# Mutating a minibinder against TFB5

The target was general transcription and DNA repair factor IIH subunit TFB5, from Dothideomycetidae.

Target sequence: MPRAVAGVLVECDPSIKAILIKIDTEHNHDFIVEDIDDEHVLVKNMKQDELKRLLKEALKDTVKEPEEGSESD

Starting binder sequence: SNSIMEKVLNVAFKMLDMMKKNEPDFAQTAYQLEDYLRKNIAIGKLKKGIRVAEILQKQAVDEAEEGKPEYAAILAEFEAVYKKYLNQ

Modelled complex:
């Protein structure tokens, strides 16, 4: 059987990763090859553009979120 | 530092080297995982590297079952060190 590990390593905030996991679950696990850590997943090479599109759609529904990338420590 | 974790990670690097050489479709993935390993080892997060080693072991098992004998030796090496890691 072909190997499932070939993909692109995606680095993202845990809140974004949670959305990616939800999308993946809703699409019969068609996108994520491996869950690496709270900020990394491997996504199938052939599916990364579609996943990015679905993520952008999901984020439009949450557009009012504050600027999270500023890291307020 | 944990020398048994470092031994598991060393086998992970060997598996990555084999996969970069023998698996063209995996080469980009292997470079990314190697970078991830090196970054996390540099900041002392060895258990994140162990997760990658576990993923690579799964891949190497698939390769050995597909009739690639070069993975059998590295799998035996992994099992020896990983068993010690689990038993510590």
């Amino acid at each position: 059987m072909p190997r499932a590990v070939a993909g692109v390593l995606v680095e993202c905030d845990p809140s974004i990763k949670a959305i990616l996991i939800k999308i993946d679950t809703e699409h019969n696990h068609d996108f994520i090859v491996e869950d690496i850590d709270d900020e990394h997943v491997l996504v199938k090479n052939m599916k990364q553009d579609e996943l990015k599109r679905l993520l952008k759609e999901a984020l439009k529904d949450t557009v009012k979120e504050p600027e999270e990338g500023s890291e307020s420590d | 530092s944990n020398s048994i974790m470092e031994k598991v990670l060393n086998v992970a690097f060997k598996m990555l080297d084999m996969m970069k050489k023998n698996e063209p479709d995996f080469a980009q993935t292997a470079y990314q995982l190697e970078d991830y390993l090196r970054k996390n080892i540099a900041i002392g997060k060895l258990k994140k590297g162990i997760r990658v080693a576990e993923i690579l072991q799964k891949q190497a098992v698939d390769e050995a079952e597909e009739g690639k004998p070069e993975y059998a030796a590295i799998l035996a090496e992994f099992e020896a060190v990983y068993k010690k890691y689990l038993n510590q």

All structures and binding outcomes here were predicted, not measured.

## Candidate 1

With binder glutamate 23 changed to tyrosine and glutamate 66 to glutamine, binding was expected to be on par with the starting design, which remained the incumbent. Loop position 23 made no lasting target contact with either side chain. Glu66, in helix 3, only grazed the target's Arg3, so there was probably little for Gln66 to lose.

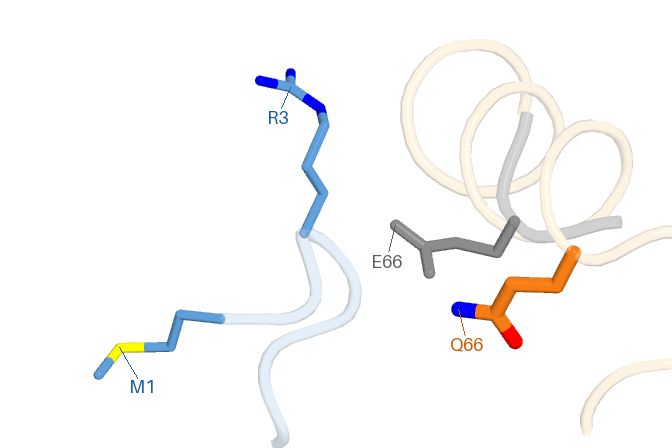
Glutamate 66 (gray) to glutamine (orange), with target Met1 and Arg3 in blue. Here and below, any dashes link polar atoms that lie close in one sampled model; the text follows the consensus of the predictions, so the two can differ.

## Candidate 2

The prediction was that threonine 29 to arginine greatly weakened binding. From helix 2, Thr29 had hydrogen-bonded to the backbone of target Gly7 and rested against target Leu42. The variant could not be placed reliably. Threonine's compact shape and hydroxyl seemed to suit this close approach in a way that a long, charged side chain did not.

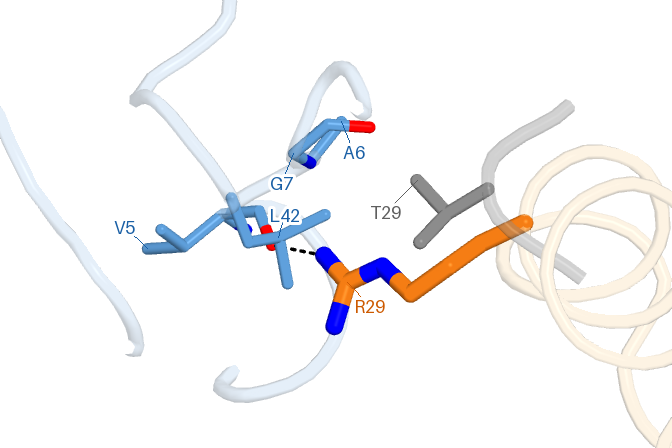
Threonine 29 to arginine, with target Val5, Ala6, Gly7 and Leu42.

## Candidate 3

Computed against the incumbent, aspartate 25 to phenylalanine with glutamine 32 to methionine was negative for binding. In helix 2, Asp25 had only brushed target Ala6, whereas Gln32 lay against target Leu9 and hydrogen-bonded to its backbone. No dependable complex emerged. Losing glutamine's amide was a plausible cause, although neither mutation was tried alone.

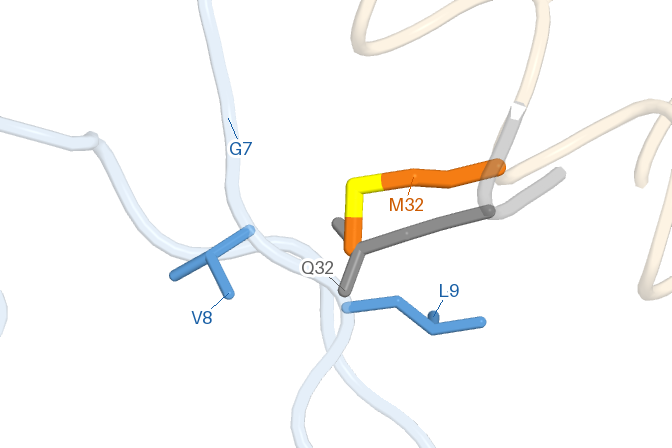
Glutamine 32 to methionine, with target Gly7, Val8 and Leu9.

## Candidate 4

Modeling suggested that threonine 29 to valine with leucine 33 to valine loosened binding sharply. Valine lacks the hydroxyl that Thr29 offered target Gly7, while Leu33, a turn along helix 2, had made only glancing contact with target Ile36. The variant's placement was uncertain, and this pairing could not separate the two effects.

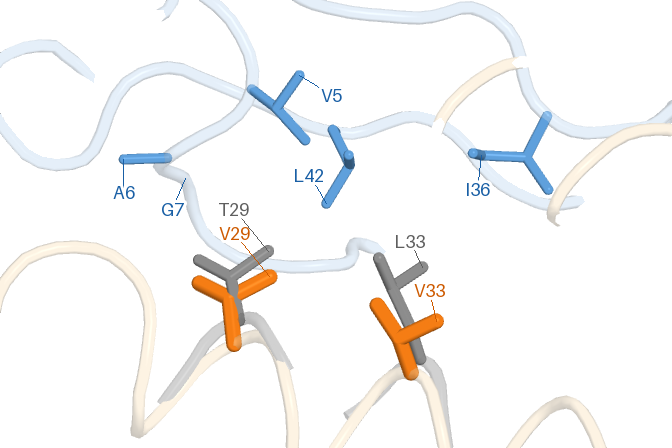
Threonine 29 and leucine 33 to valine, laid onto the incumbent's pose, with target Gly7, Ile36 and Leu42.

## Candidate 5

Glutamate 63 to leucine had a neutral predicted effect on binding. Glu63, in helix 3, had no stable partner on the target, and leucine only just reached target Ala4, apparently burying too little surface to matter. The starting design stayed the incumbent.

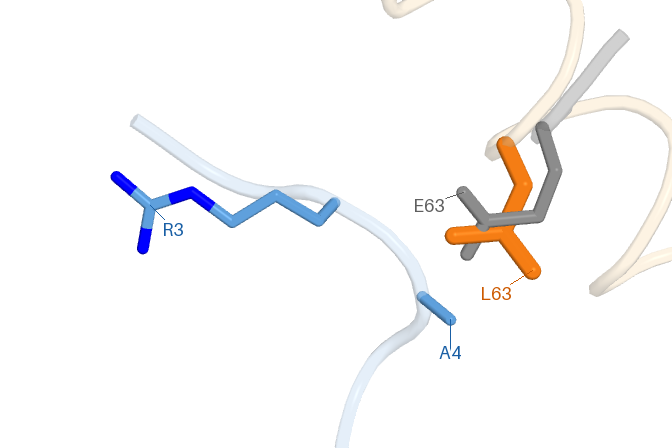
Glutamate 63 to leucine, with target Arg3 and Ala4.

## Candidate 6

For isoleucine 55 to asparagine, predicted binding was far lower. Ile55, in helix 3, had nestled against the target's Glu34 and Ile36, and the variant found no convincing bound arrangement. A small polar amide was probably a poor substitute for that fitted hydrocarbon surface.

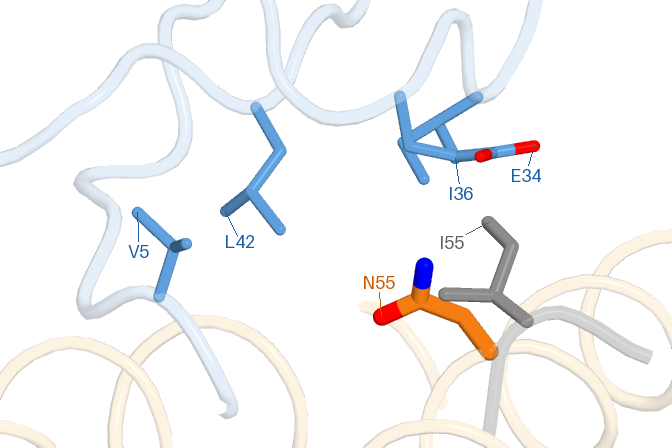
Isoleucine 55 to asparagine, with target Val5, Glu34, Ile36 and Leu42.

## Candidate 7

With asparagine 40 changed to arginine and glutamine 59 to tyrosine, binding was expected to be stronger than the incumbent's. In helix 2, Asn40 had lacked a consistent contact, but the longer arginine hydrogen-bonded to target His40. In helix 3, Gln59 had skimmed target Ala4 and Val5, whereas tyrosine settled against Ala4. Binder Gln32 also gained contact with target Val8.

Arginine's reach, tyrosine's broad ring or both could have helped. The pair was carried forward in the new incumbent.

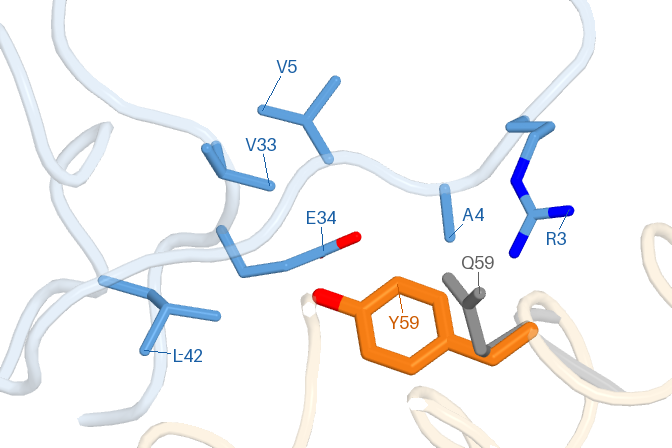
Glutamine 59 to tyrosine, with target residues including Ala4, Val5 and Leu42.

## Candidate 8

Threonine 29 to tyrosine with tyrosine 36 to lysine was predicted to weaken binding severely. Tyr36, in helix 2, had lain across the target's Leu9, Ile36, Asp37 and His40, hydrogen-bonding to Asp37. Flexible lysine was unlikely to replace that ring, and Thr29's hydroxyl was gone too. Either change could have explained why no reliable complex formed.

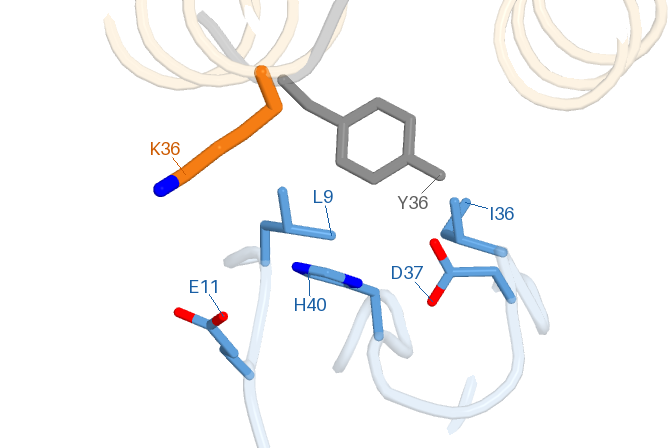
Tyrosine 36 to lysine, laid onto the incumbent's pose, with target Leu9, Ile36, Asp37 and His40.

## Candidate 9

Computed alone against the incumbent, threonine 29 to tyrosine was strongly negative for binding. The binder's position was again unresolved, even with Tyr36 intact. Tyrosine carries its hydroxyl at the end of a bulky ring, probably too far out to reproduce threonine's bond to target Gly7.

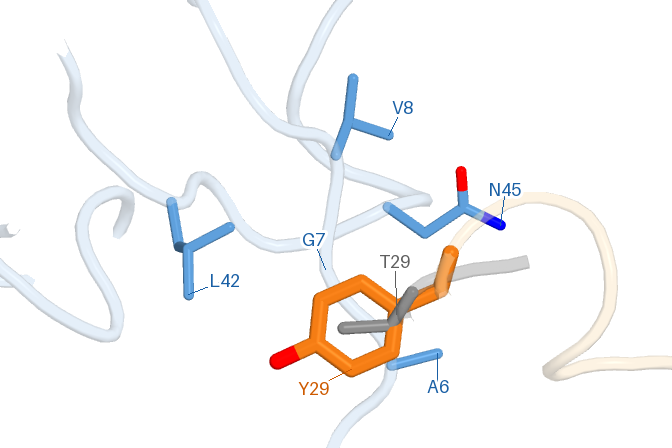
Threonine 29 to tyrosine, with target Ala6, Gly7, Val8 and Leu42.

## Candidate 10

Modeling suggested that threonine 29 to valine, by itself, greatly loosened binding. Valine is nearly threonine's shape, with a methyl replacing the hydroxyl, yet it gave no trustworthy complex. Such a substitution largely separates chemistry from size, and it pointed to the hydrogen bond with target Gly7 as the important feature.

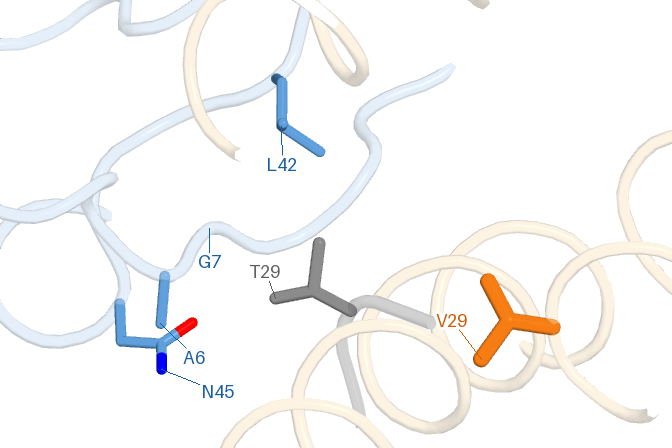
Threonine 29 to valine, laid onto the incumbent's pose, with target Ala6, Gly7 and Leu42.

## Candidate 11

The predicted effect of tyrosine 36 to isoleucine with lysine 68 to serine was highly unfavorable. Lys68, in a binder loop, had sat near the like-charged target Arg3, so serine might have eased a repulsion. Isoleucine, however, lacked the ring and hydroxyl that had engaged the patch around target Asp37. That loss seemed the likelier cause, but the mutations came together and the bound geometry was uncertain.

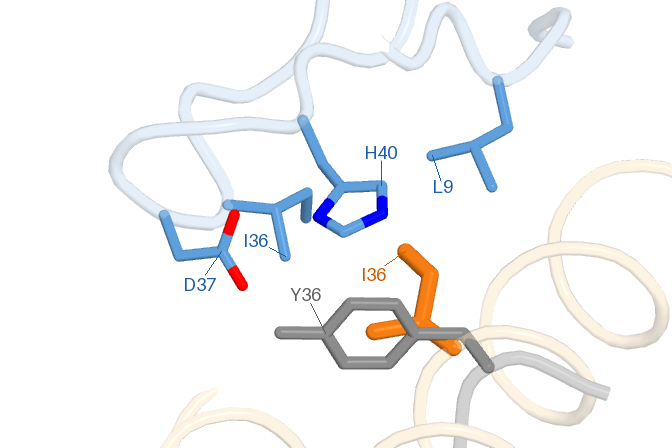
Tyrosine 36 to isoleucine, with target Leu9, Ile36, Asp37 and His40.

## Candidate 12

For glutamate 63 to leucine, now alongside Arg40 and Tyr59, predicted binding was far higher, making this the incumbent. Position 63 traded a salt bridge with target Arg3 for packing against target Ala4. Binder Arg51, Lys58 and Tyr59 gained packing against target Ile36, Glu34 and Val5, respectively. Meanwhile, binder Gln32 lost contact with target Val8, and binder Glu66 lost its salt bridge to target Arg3.

The same mutation had been neutral in candidate 5. Perhaps Tyr59, one helical turn away, now helped leucine form a continuous nonpolar surface. A neutral mutation can be worth retesting once its neighbors change.

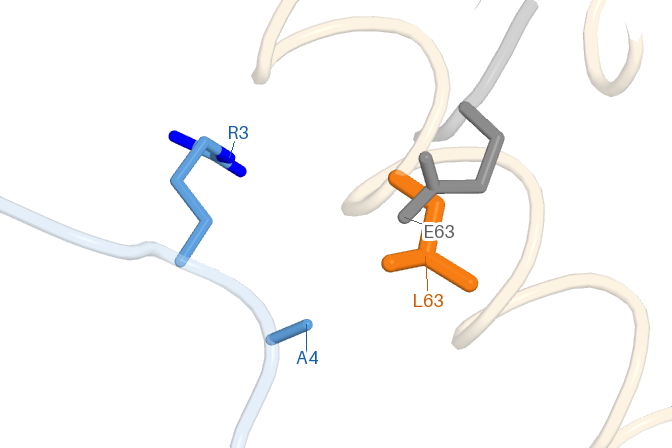
Glutamate 63 to leucine, with target Arg3 and Ala4.

## Candidate 13

For tyrosine 36 to phenylalanine, binding was expected to be weaker than the incumbent's. The ring still covered target Leu9, Ile36 and His40, but both the hydrogen bond and the packing with target Asp37 disappeared. Since only the hydroxyl was removed, it appeared to add something beyond the ring's contribution.

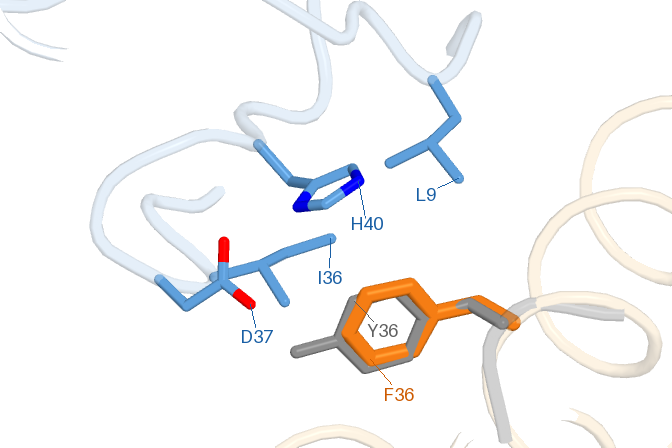
Tyrosine 36 to phenylalanine, with target Leu9, Ile36, Asp37 and His40.

## Candidate 14

The prediction was that returning tyrosine 59 to glutamine greatly weakened binding. Glutamine kept the hydrogen bond to target Val5's backbone and touched target Ala4, but lost the ring's packing against target Val5 and Leu42. Among other shifts, binder Glu66 lost a hydrogen bond to target Ala4's backbone. This reversal isolated Tyr59's value and suggested that its hydrogen bond alone was insufficient.

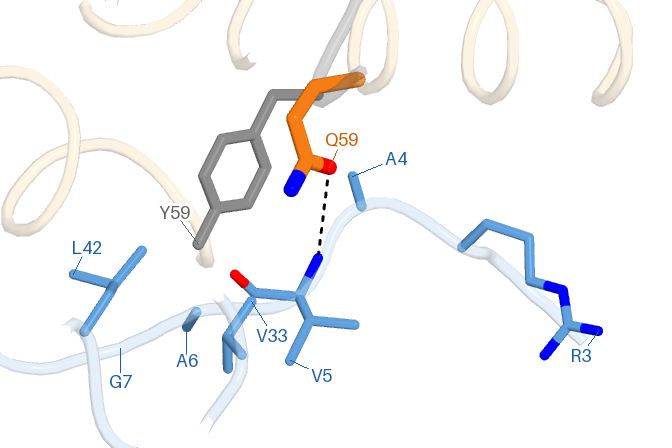
Tyrosine 59 to glutamine, with target residues including Ala4, Val5 and Leu42.

## Candidate 15

Computed against the incumbent, glutamate 65 to histidine left binding flat and was not kept. Neither side chain made a persistent target contact from this helix 3 position, consistent with the lack of effect.

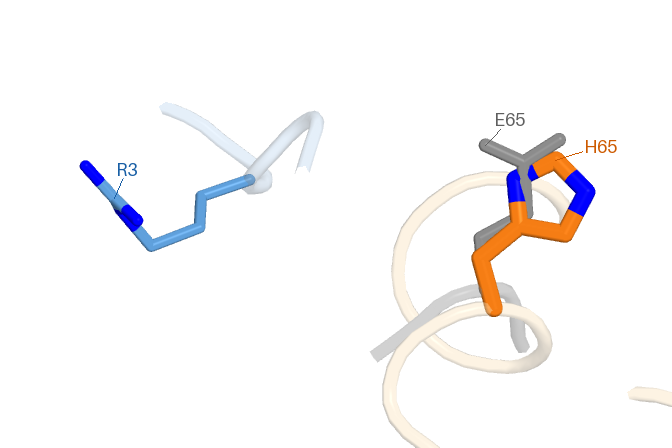
Glutamate 65 to histidine, with target Arg3.

## Candidate 16

The modeled complex suggested that phenylalanine 26 to leucine tightened binding, and this became the incumbent. In helix 2, Phe26 had touched target Ala4, Val5 and Ala6. Leucine touched only Ala6, while binder Tyr59 gained packing against target Ala4. The smaller side chain may have let Tyr59 settle better, though the contacts did not fully explain the gain.

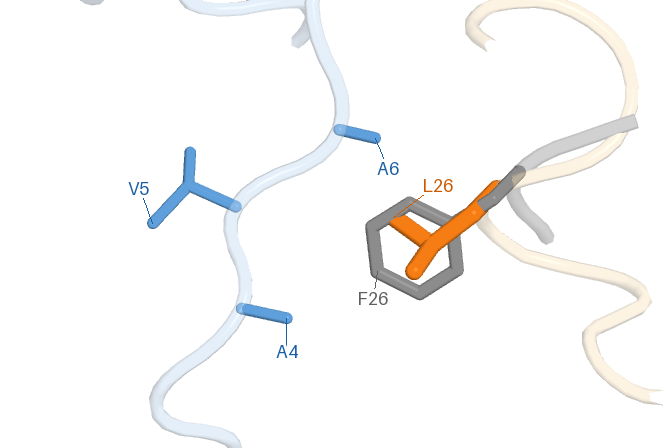
Phenylalanine 26 to leucine, with target Ala4, Val5 and Ala6.

## Candidate 17

Lysine 58 to arginine with tyrosine 59 to phenylalanine had an unfavorable predicted effect. In helix 3, arginine preserved Lys58's salt bridge to target Glu34 but not its packing there. Phenylalanine retained contact with target Leu42, losing target Ala4 and Val5, including the backbone hydrogen bond. The missing hydroxyl was a reasonable suspect, but arginine could also have contributed.

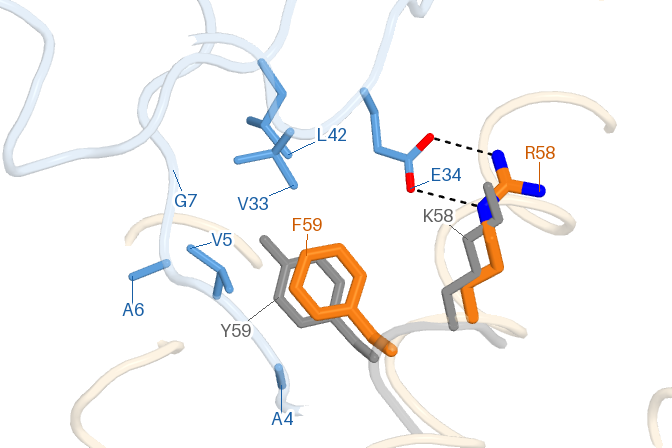
Lysine 58 to arginine and tyrosine 59 to phenylalanine, with target Ala4, Val5, Glu34 and Leu42.

## Candidate 18

For isoleucine 55 to tyrosine, predicted binding was much lower. The ring touched target Val33, Glu34 and Leu42 but gave up target Ile36. Binder Arg51, Lys58 and Tyr59 lost their respective packing against target Ile36, Glu34 and Leu42. The bulkier residue seemingly disturbed its neighbors, outweighing a new salt bridge between binder Arg40 and target Asp37.

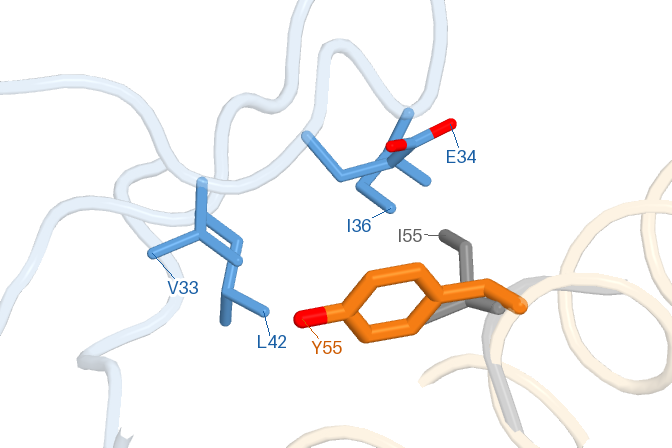
Isoleucine 55 to tyrosine, with target Val33, Glu34, Ile36 and Leu42.

## The final design

Candidate 16 was the best overall, with predicted binding far stronger than the starting design's and a confidently modeled interface. It carried phenylalanine 26 to leucine, asparagine 40 to arginine, glutamine 59 to tyrosine and glutamate 63 to leucine.

Final binder sequence: SNSIMEKVLNVAFKMLDMMKKNEPDLAQTAYQLEDYLRKRIAIGKLKKGIRVAEILQKYAVDLAEEGKPEYAAILAEFEAVYKKYLNQ

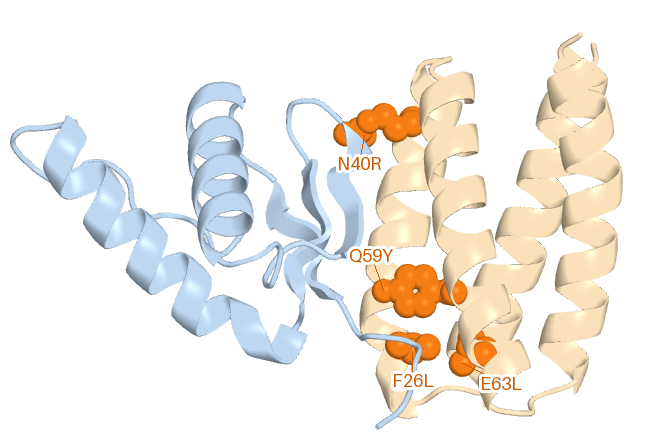
The final complex, with the target pale blue, the binder pale orange and side chains that differ from the start as orange spheres.

## What this target wants from a binder

On helix 2, the predictions favored side chains that combined packing with hydrogen bonding: Thr29 at target Gly7 and Leu42, and Tyr36 at target Leu9, Ile36, Asp37 and His40. Gln32 and Arg40 added hydrogen bonds to target Leu9 and His40, respectively, although neither position was tested alone. At binder position 26, leucine was preferred to phenylalanine.

On helix 3, they favored the branched, nonpolar Ile55 against target Glu34 and Ile36, and Tyr59 across target Ala4, Val5 and Leu42. Leu63 against target Ala4 helped once Arg40 and Tyr59 were present. Around this core, binder Lys48, Arg51 and Lys58 complemented the target's acidic Asp37 and Glu34, while binder Asp62, Glu65 and Glu66 met target Arg3. The case for these charges rested mainly on modeled contacts.

The predictions argued against replacing Thr29 with something bulkier or lacking its hydroxyl, removing Tyr36's hydroxyl or Tyr59's ring, and putting a small polar or large aromatic side chain at position 55.